# Designing a nanobody against a Selenomonas S26 peptidase

Target, the Peptidase S26 domain-containing protein from Selenomonas: MRITRRFYIWSALWLYVFLVVNPLHLQMPTLIYMNTTASLPIGLYLAIPGFAVRDGDIVAYEQDEDVMETVRHNGWLPNDADPAFIKYAAIEGGFYEVDPDLRFSVNGKLIGYAMTGDGKGHTMTPRCGFYEIEQGQFLPYTYAARSYDGRYTGTISTDRIYSRVIPLLTK

Starting nanobody, numbered sequentially along the chain: QVQLVESGGGLVQSGDSLRLSCTASGRTFSPDAMGWYRQAPGKRRELVADILYDGDAGYADSVKGRFTISRDNTKDTVYLQMNSLKPEDTAVYYCNAQDYREEENYWGKGTQVTVSS

Co-folded model of the target and the binder:
């Protein structure tokens, strides 16, 4: 009993020291992502790194800095926030469109409507047109009406994807 | 099969109030979001207001301060209280419900609101 408990205590201590010191200089990938916005079900998402992103998968990604500048300027996020974004991804070989009636579609499926303002005095500019998703790019989108996604910002480099994620504990 | 049934539309005069309601039926879970869109003749369909399951509401600039959205999660019903109506509010008002798990948007058939001078 004492030997077993002491073994677990020592193992936990060395695991903690190993993680803090990181003597092998390992990159520790994030395994759990939190979605706090209503654009997807709020909750926890499990990272599944090393799996190829397929069309319509949910991804955690780093937003482009020029988009983040707009997000912070409009007060949609705190100025010191730099969260991973969680959205569906349409992949290369697909299409997206915002037509003159502001209908937003991805691969021919109507996703929703783009807006010209956020209801708080900030202008949003729909990316009107028909676009193909090029190699090395993905289009972030959700079904939520207030999603600030590819209908305004277009595609993002796939290099910015941290991981494909799946819902773990969501509302 | 999910159905959205709007009610409360009609003809009113400028400055009047009107209350729209929309009930979602035929599903096992409450919608994650419900809301109202409108489309005037020759105009684009636009978001008027939406409300999340927890009561977080958003409004278009053109209606902010005059319209109030609310929902009753026990009845899966969304309401739009429209005060100080103007002729430019004349449109067909469409109910919308969103189900994030099924990745679906549901739309009502619309209800006409006409505001005369």
């Amino acid at each position: 009993m004492r030997i077993t408990r002491r073994f677990y205590i020592w193992s936990a201590l060395w695991l903690y020291v190993f993680l803090v010191v990181n003597p092998l200089h390992l990159q520790m990938p994030t395994l759990i992502y939190m979605n706090t916005t209503a654009s997807l079900p709020i909750g926890l998402y499990l990272a599944i790194p090393g799996f190829a992103v397929r069309d319509g998968d949910i991804v955690a990604y780093e937003q482009d800095e020029d988009v983040m500048e707009t997000v912070r300027h409009n007060g949609w996020l705190p100025n010191d926030a730099d969260p991973a974004f969680i959205k569906y991804a349409a992949i290369e070989g697909g299409f997206y469109e915002v037509d003159p009636d502001l209908r937003f579609s991805v691969n021919g499926k109507l996703i929703g409507y783009a807006m010209t303002g956020d209801g708080k005095g900030h202008t949003m500019t729909p990316r009107c047109g028909f676009y193909e998703i090029e190699q090395g790019q993905f289009l972030p989108y959700t079904y939520a009406a207030r999603s600030y996604d590819g209908r305004y910002t277009g595609t993002i480099s796939t290099d910015r994807i941290y991981s494909r994620v799946i819902p773990l504990l969501t509302k | 099969q999910v159905q959205l049934v709007e009610s409360g539309g009609g003809l009113v005069q400028s400055g009047d109030s009107l209350r729209l309601s929309c009930t979602a039926s035929g599903r096992t879970f409450s919608p994650d979001a419900m809301g109202w869109y409108r489309q005037a003749p020759g105009k684009r369909r636009e978001l008027v207001a939406d409300i999340l399951y927890d009561g977080d509401a958003g409004y278009a600039d053109s209606v902010k301060g005059r319209f109030t959205i609310s929902r009753d999660n026990t009845k899966d019903t969304v309401y739009l209280q429209m005060n100080s109506l103007k002729p430019e509010d004349t449109a067909v008002y469409y109910c919308n419900a969103q189900d994030y798990r099924e990745e679906e948007n549901y739309w009502g058939k619309g209800t006409q609101v006409t505001v005369s001078s």

Every structure and binding outcome here is a prediction from a modelled interface, not a measurement.

## The binder's CDR2 and CDR3

Problem: Gain, loss or no change from Asp50Glu with Leu52Tyr in CDR2? The starting binder has no reliable pose, so its contacts are unknown.

Solution: No change is predicted. The pose remains uncertain, and the start stays the baseline.

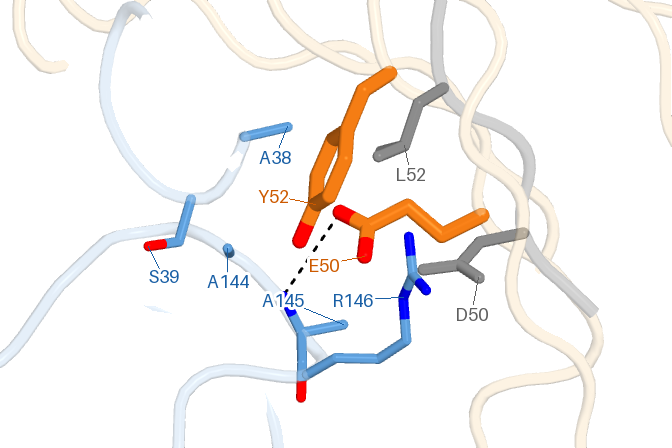
Asp50Glu and Leu52Tyr near target Ala38 and Arg146, with old side chains gray, new ones orange and target residues blue. These views use one predicted model apiece and draw its polar contacts as dashes; the text follows the consensus of the predictions, so the two can differ.

Problem: Is Asp50Tyr alone a neutral mutation as far as binding goes?

Solution: No, it is predicted to be detrimental. There is no trustworthy pose to explain why.

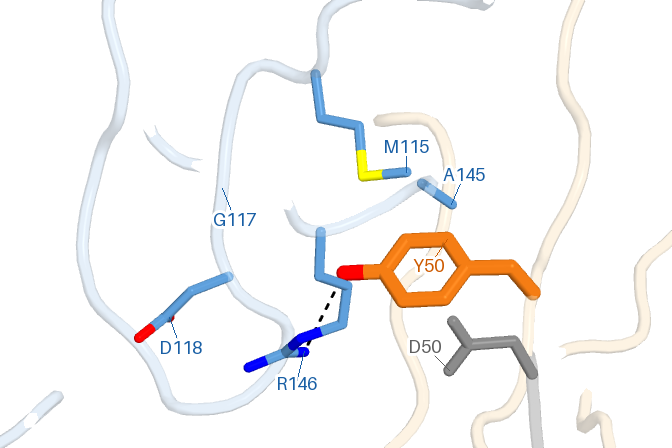
Asp50Tyr with target Met115, Asp118 and Arg146.

Problem: Is Asp50Lys worth making, together with Glu103Lys in CDR3?

Solution: Probably not; binding is predicted to fall. The pose is still unsettled, and neither lysine can be blamed separately.

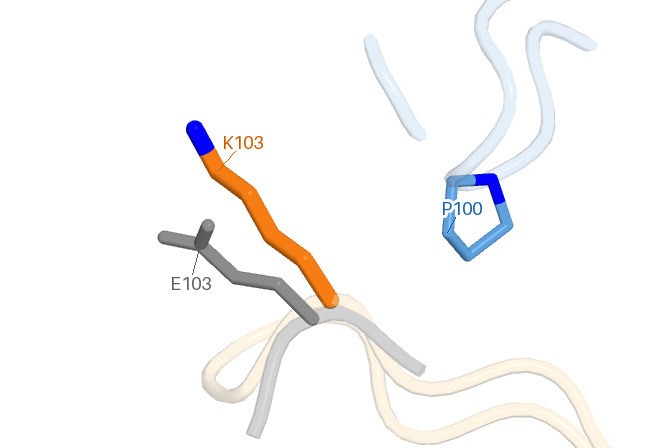
Glu103Lys near target Pro100, with the old binder laid onto the new pose.

Problem: Gain, loss or no change from Gly58Phe in CDR2 with Glu103Gln?

Solution: A large predicted gain, and this design becomes the baseline. A defined pose appears, with Phe58 against target Met115, Asp118, Gly119 and Arg146, and Gln103 against target Tyr88 and Tyr143. The ring plausibly supplies a surface that glycine lacks, though this design cannot divide the credit.

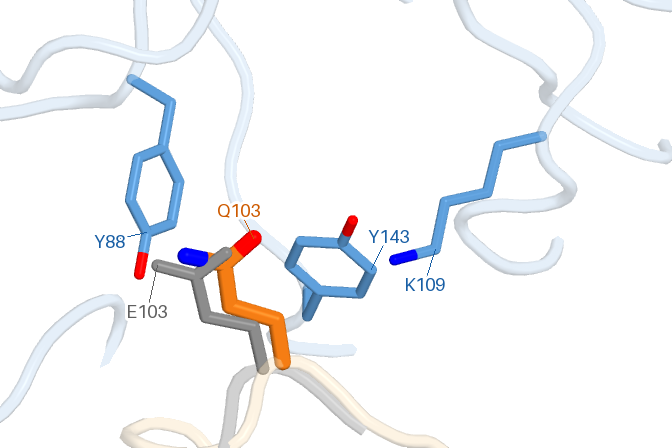
Glu103Gln with target Tyr88, Lys109 and Tyr143.

## Around target Arg146 and the target's C-terminus

Problem: Is Asp32Glu with Phe58Glu neutral? CDR1's Asp32 forms a salt bridge with target Lys171, while Phe58 lies against the target's Met115 loop and Arg146.

Solution: No, it is predicted to be very detrimental. The binder can no longer be placed reliably, and either mutation could be responsible.

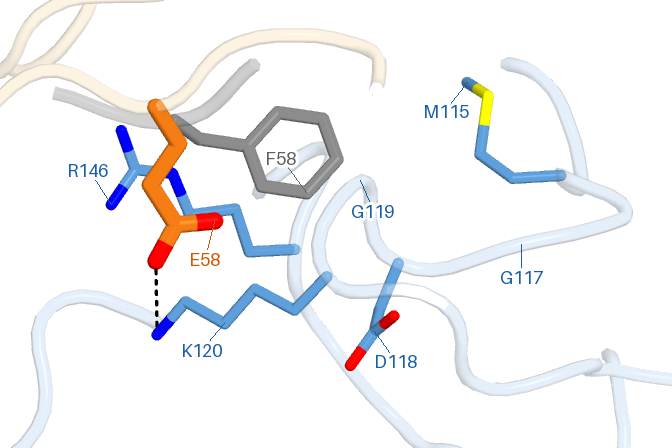
Phe58Glu with target Met115, Asp118, Gly119 and Arg146.

Problem: Asp56 in CDR2 holds target Arg146 through a salt bridge and a backbone hydrogen bond. Is Asp56Tyr worth it?

Solution: Probably not; weaker binding is expected. Tyrosine rests against Arg146 but makes neither bond, and binder Asp32 loses its bridge to target Lys171. Packing seems a poor substitute for charge pairing here.

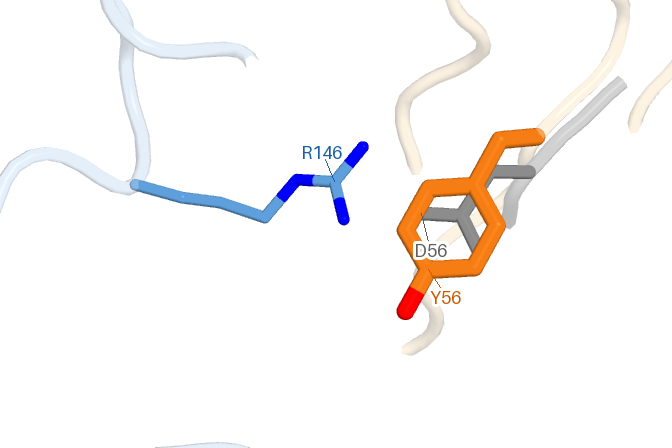
Asp56Tyr beside target Arg146.

Problem: Arg101 in CDR3 hydrogen-bonds to target Thr170. Gain, loss or no change from Arg101Asn?

Solution: No change is predicted, and the baseline keeps arginine. Asparagine only grazes target Pro41, suggesting that the lost bond contributes little.

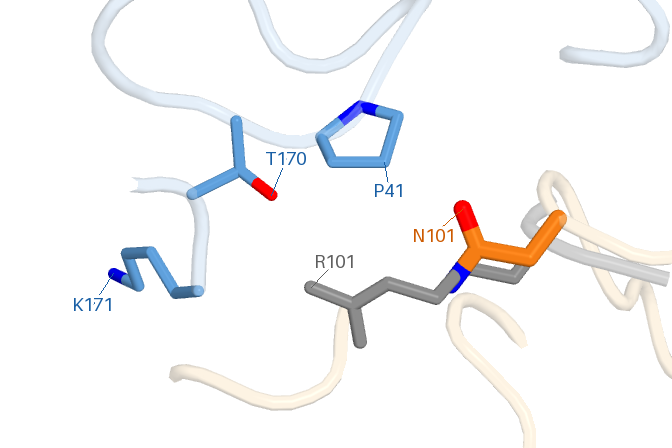
Arg101Asn with target Pro41, Thr170 and Lys171.

Problem: Is Phe58Glu neutral on its own? It replaces the ring touching target Met115, Asp118, Gly119 and Arg146.

Solution: No, a large loss is predicted. The pose becomes uncertain even with binder Asp32 intact. Losing the ring probably removes important packing, and target Asp118 may repel the new negative charge.

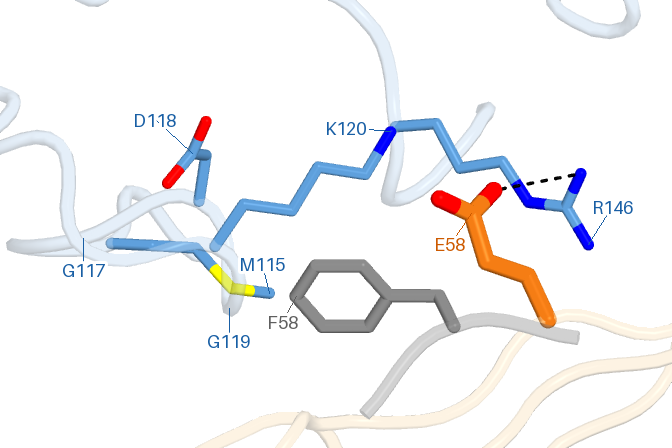
Phe58Glu beside target Met115, Asp118, Lys120 and Arg146.

## CDR3 against target Tyr88 and Tyr143

Problem: Binder Gln103 lies against target Tyr88 and Tyr143. Is Gln103Arg worth making?

Solution: Probably, yes. A gain in binding is predicted, making this the baseline. Arg103 keeps both tyrosine contacts, hydrogen-bonds to the backbone of target Gly56 and adds a backbone hydrogen bond to target Lys109. Its length likely lets it span the rings and still reach a polar partner. In the framework, Arg44 trades a hydrogen bond to target Pro100 for contact with target Asp101.

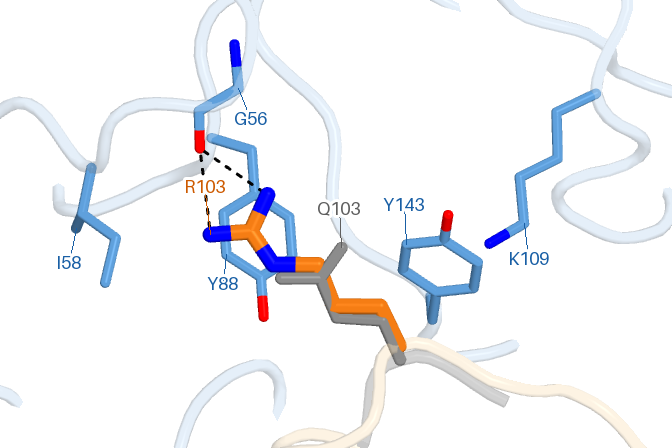
Gln103Arg with target Gly56, Tyr88, Lys109 and Tyr143.

Problem: Gain, loss or no change from Arg103Ala, which trims the residue making those four contacts?

Solution: A predicted loss. Alanine retains the backbone bond to target Lys109 and contact with Tyr143, but loses Gly56 and Tyr88, which supports the idea that reach matters.

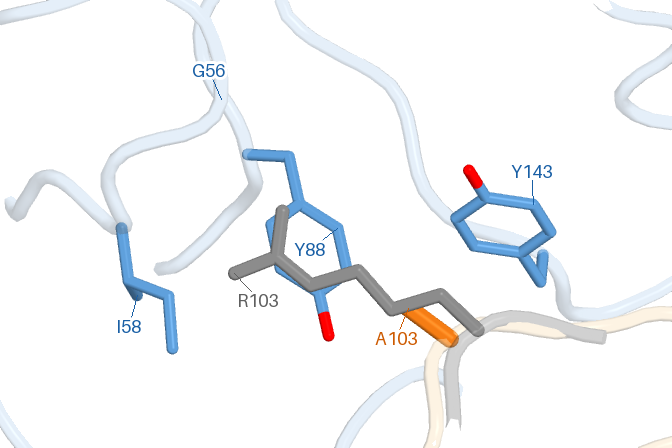
Arg103Ala with target Gly56, Tyr88 and Tyr143.

Problem: Is Tyr100Trp neutral? Binder Tyr100 touches target Ser39, Leu40, Pro41 and Ala144, hydrogen-bonds to the backbone of Ala38 and makes a backbone bond to Tyr88.

Solution: No, it is predicted to be beneficial and joins the baseline. Tryptophan exchanges the Ala38 bond for packing and keeps the other contacts. The model also gains binder Gln98 against target Ala145 and shows the bond from binder Arg101 to target Thr170 again. The larger ring probably covers this mostly nonpolar patch better.

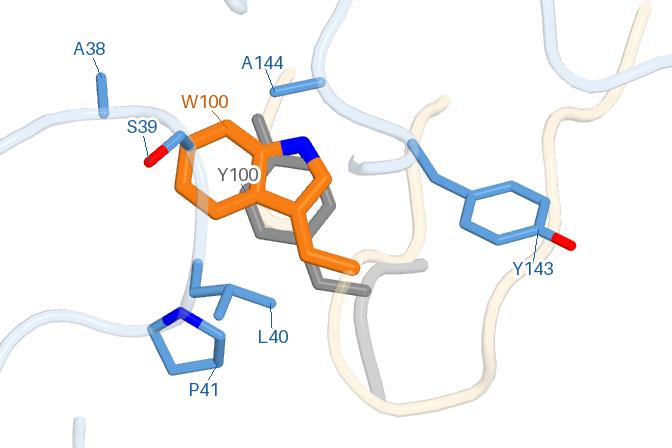
Tyr100Trp with target Ala38, Ser39, Leu40, Pro41 and Ala144.

## Around target Arg146 and Lys109

Problem: Is Phe58Ser worth it, putting a small polar residue where the ring meets the target's Met115 loop and Arg146?

Solution: Probably not; binding is predicted to fall. Serine only brushes target Asp118 and Arg146. Binder Asp61, Gln98 and Trp100 also lose interactions with target Gly121, Ala145 and Ser39, respectively, so the ring may help seat the wider interface.

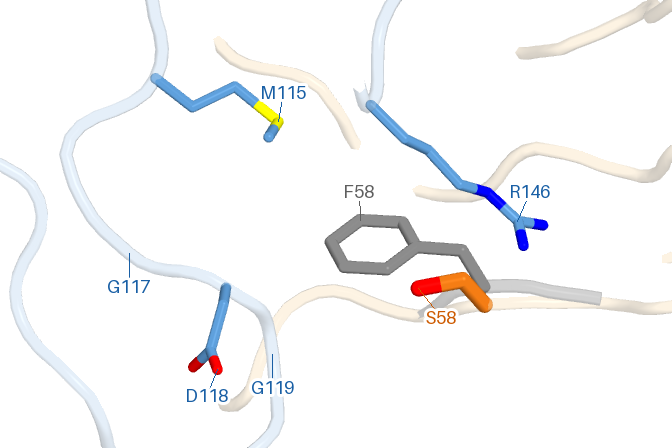
Phe58Ser with target Met115, Asp118, Gly119 and Arg146.

Problem: Gain, loss or no change from Ala57Tyr with Glu104Ile? CDR2's Ala57 hardly reaches target Arg146, while CDR3's Glu104 forms a salt bridge with target Lys109.

Solution: No change is predicted, so the baseline stands. Tyr57 only skims Arg146, and Ile104 gives up the bridge for slight contact with target Tyr143. Binder Lys64 gains packing against target Gly119, while binder Leu52 leaves target Ala38 and binder Asp56 loses its backbone bond to Arg146. These shifts may be minor or may cancel.

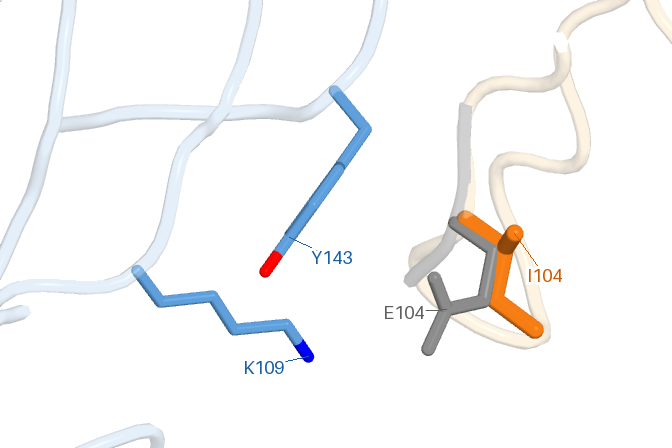
Glu104Ile with target Lys109 and Tyr143.

Problem: Is Ile51Glu with Arg103Tyr neutral? CDR2's Ile51 grazes target Arg146, and Arg103 engages target Gly56, Tyr88, Lys109 and Tyr143.

Solution: No, it is predicted to be detrimental. Glu51 makes no consistent contact, and Tyr103 keeps all but the Gly56 bond. Binder Leu52, Arg101 and Glu104 lose their interactions with target Ala38, Thr170 and Lys109, respectively. The missing Gly56 bond may matter, as may a charge at the usually inward-facing position 51.

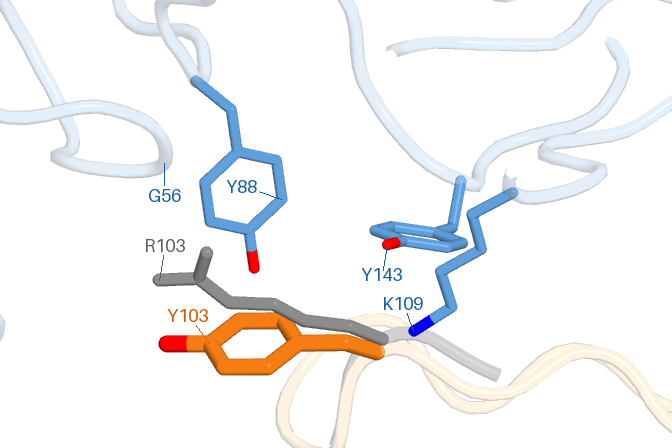
Arg103Tyr with target Gly56, Tyr88, Lys109 and Tyr143.

Problem: Is Ile51Thr with Asp99Ser worth making? Ile51 has only slight contact with target Arg146, as does CDR3's Asp99 with target Tyr143.

Solution: Not for binding; no change is expected, and neither is kept. Both contacts stay marginal, which probably explains the tolerance.

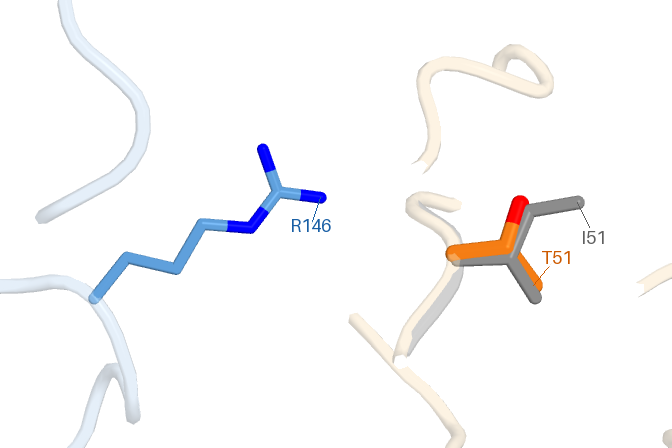
Ile51Thr beside target Arg146.

## The whole interface

The best design carries Gly58Phe, Tyr100Trp and Glu103Arg, and is predicted to bind far better than the start: QVQLVESGGGLVQSGDSLRLSCTASGRTFSPDAMGWYRQAPGKRRELVADILYDGDAFYADSVKGRFTISRDNTKDTVYLQMNSLKPEDTAVYYCNAQDWRERENYWGKGTQVTVSS

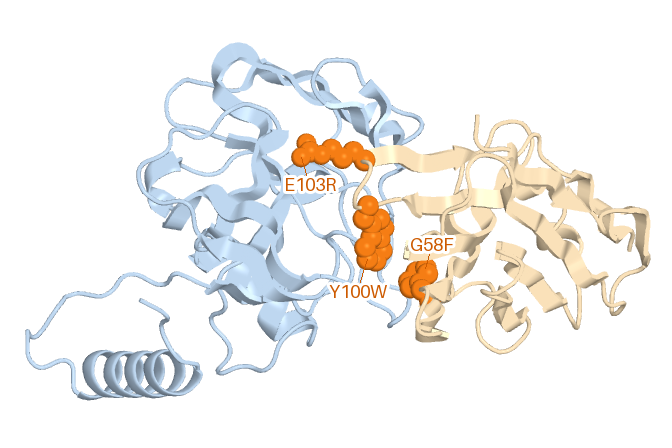
The final complex, with the target pale blue, the binder pale orange and side chains that differ from the start as orange spheres.

The predictions favor three binder side chains: phenylalanine at 58 against the target's Met115 loop and Arg146, tryptophan at 100 over target Ala38 to Pro41, and arginine at 103, long enough to cross target Tyr88 and Tyr143 and bond to Gly56. They also favor keeping binder Asp50 and Asp56, which both form salt bridges with target Arg146 in the final model. Framework Tyr37, Arg45 and Trp107 meet target Tyr113, though their contribution is untested.

The mutations to avoid, by these predictions, are a small or acidic residue at binder position 58, alanine at 103 and tyrosine at 50 or 56. Positions 57, 99, 101 and 104 appear to tolerate the replacements tried, without any predicted gain.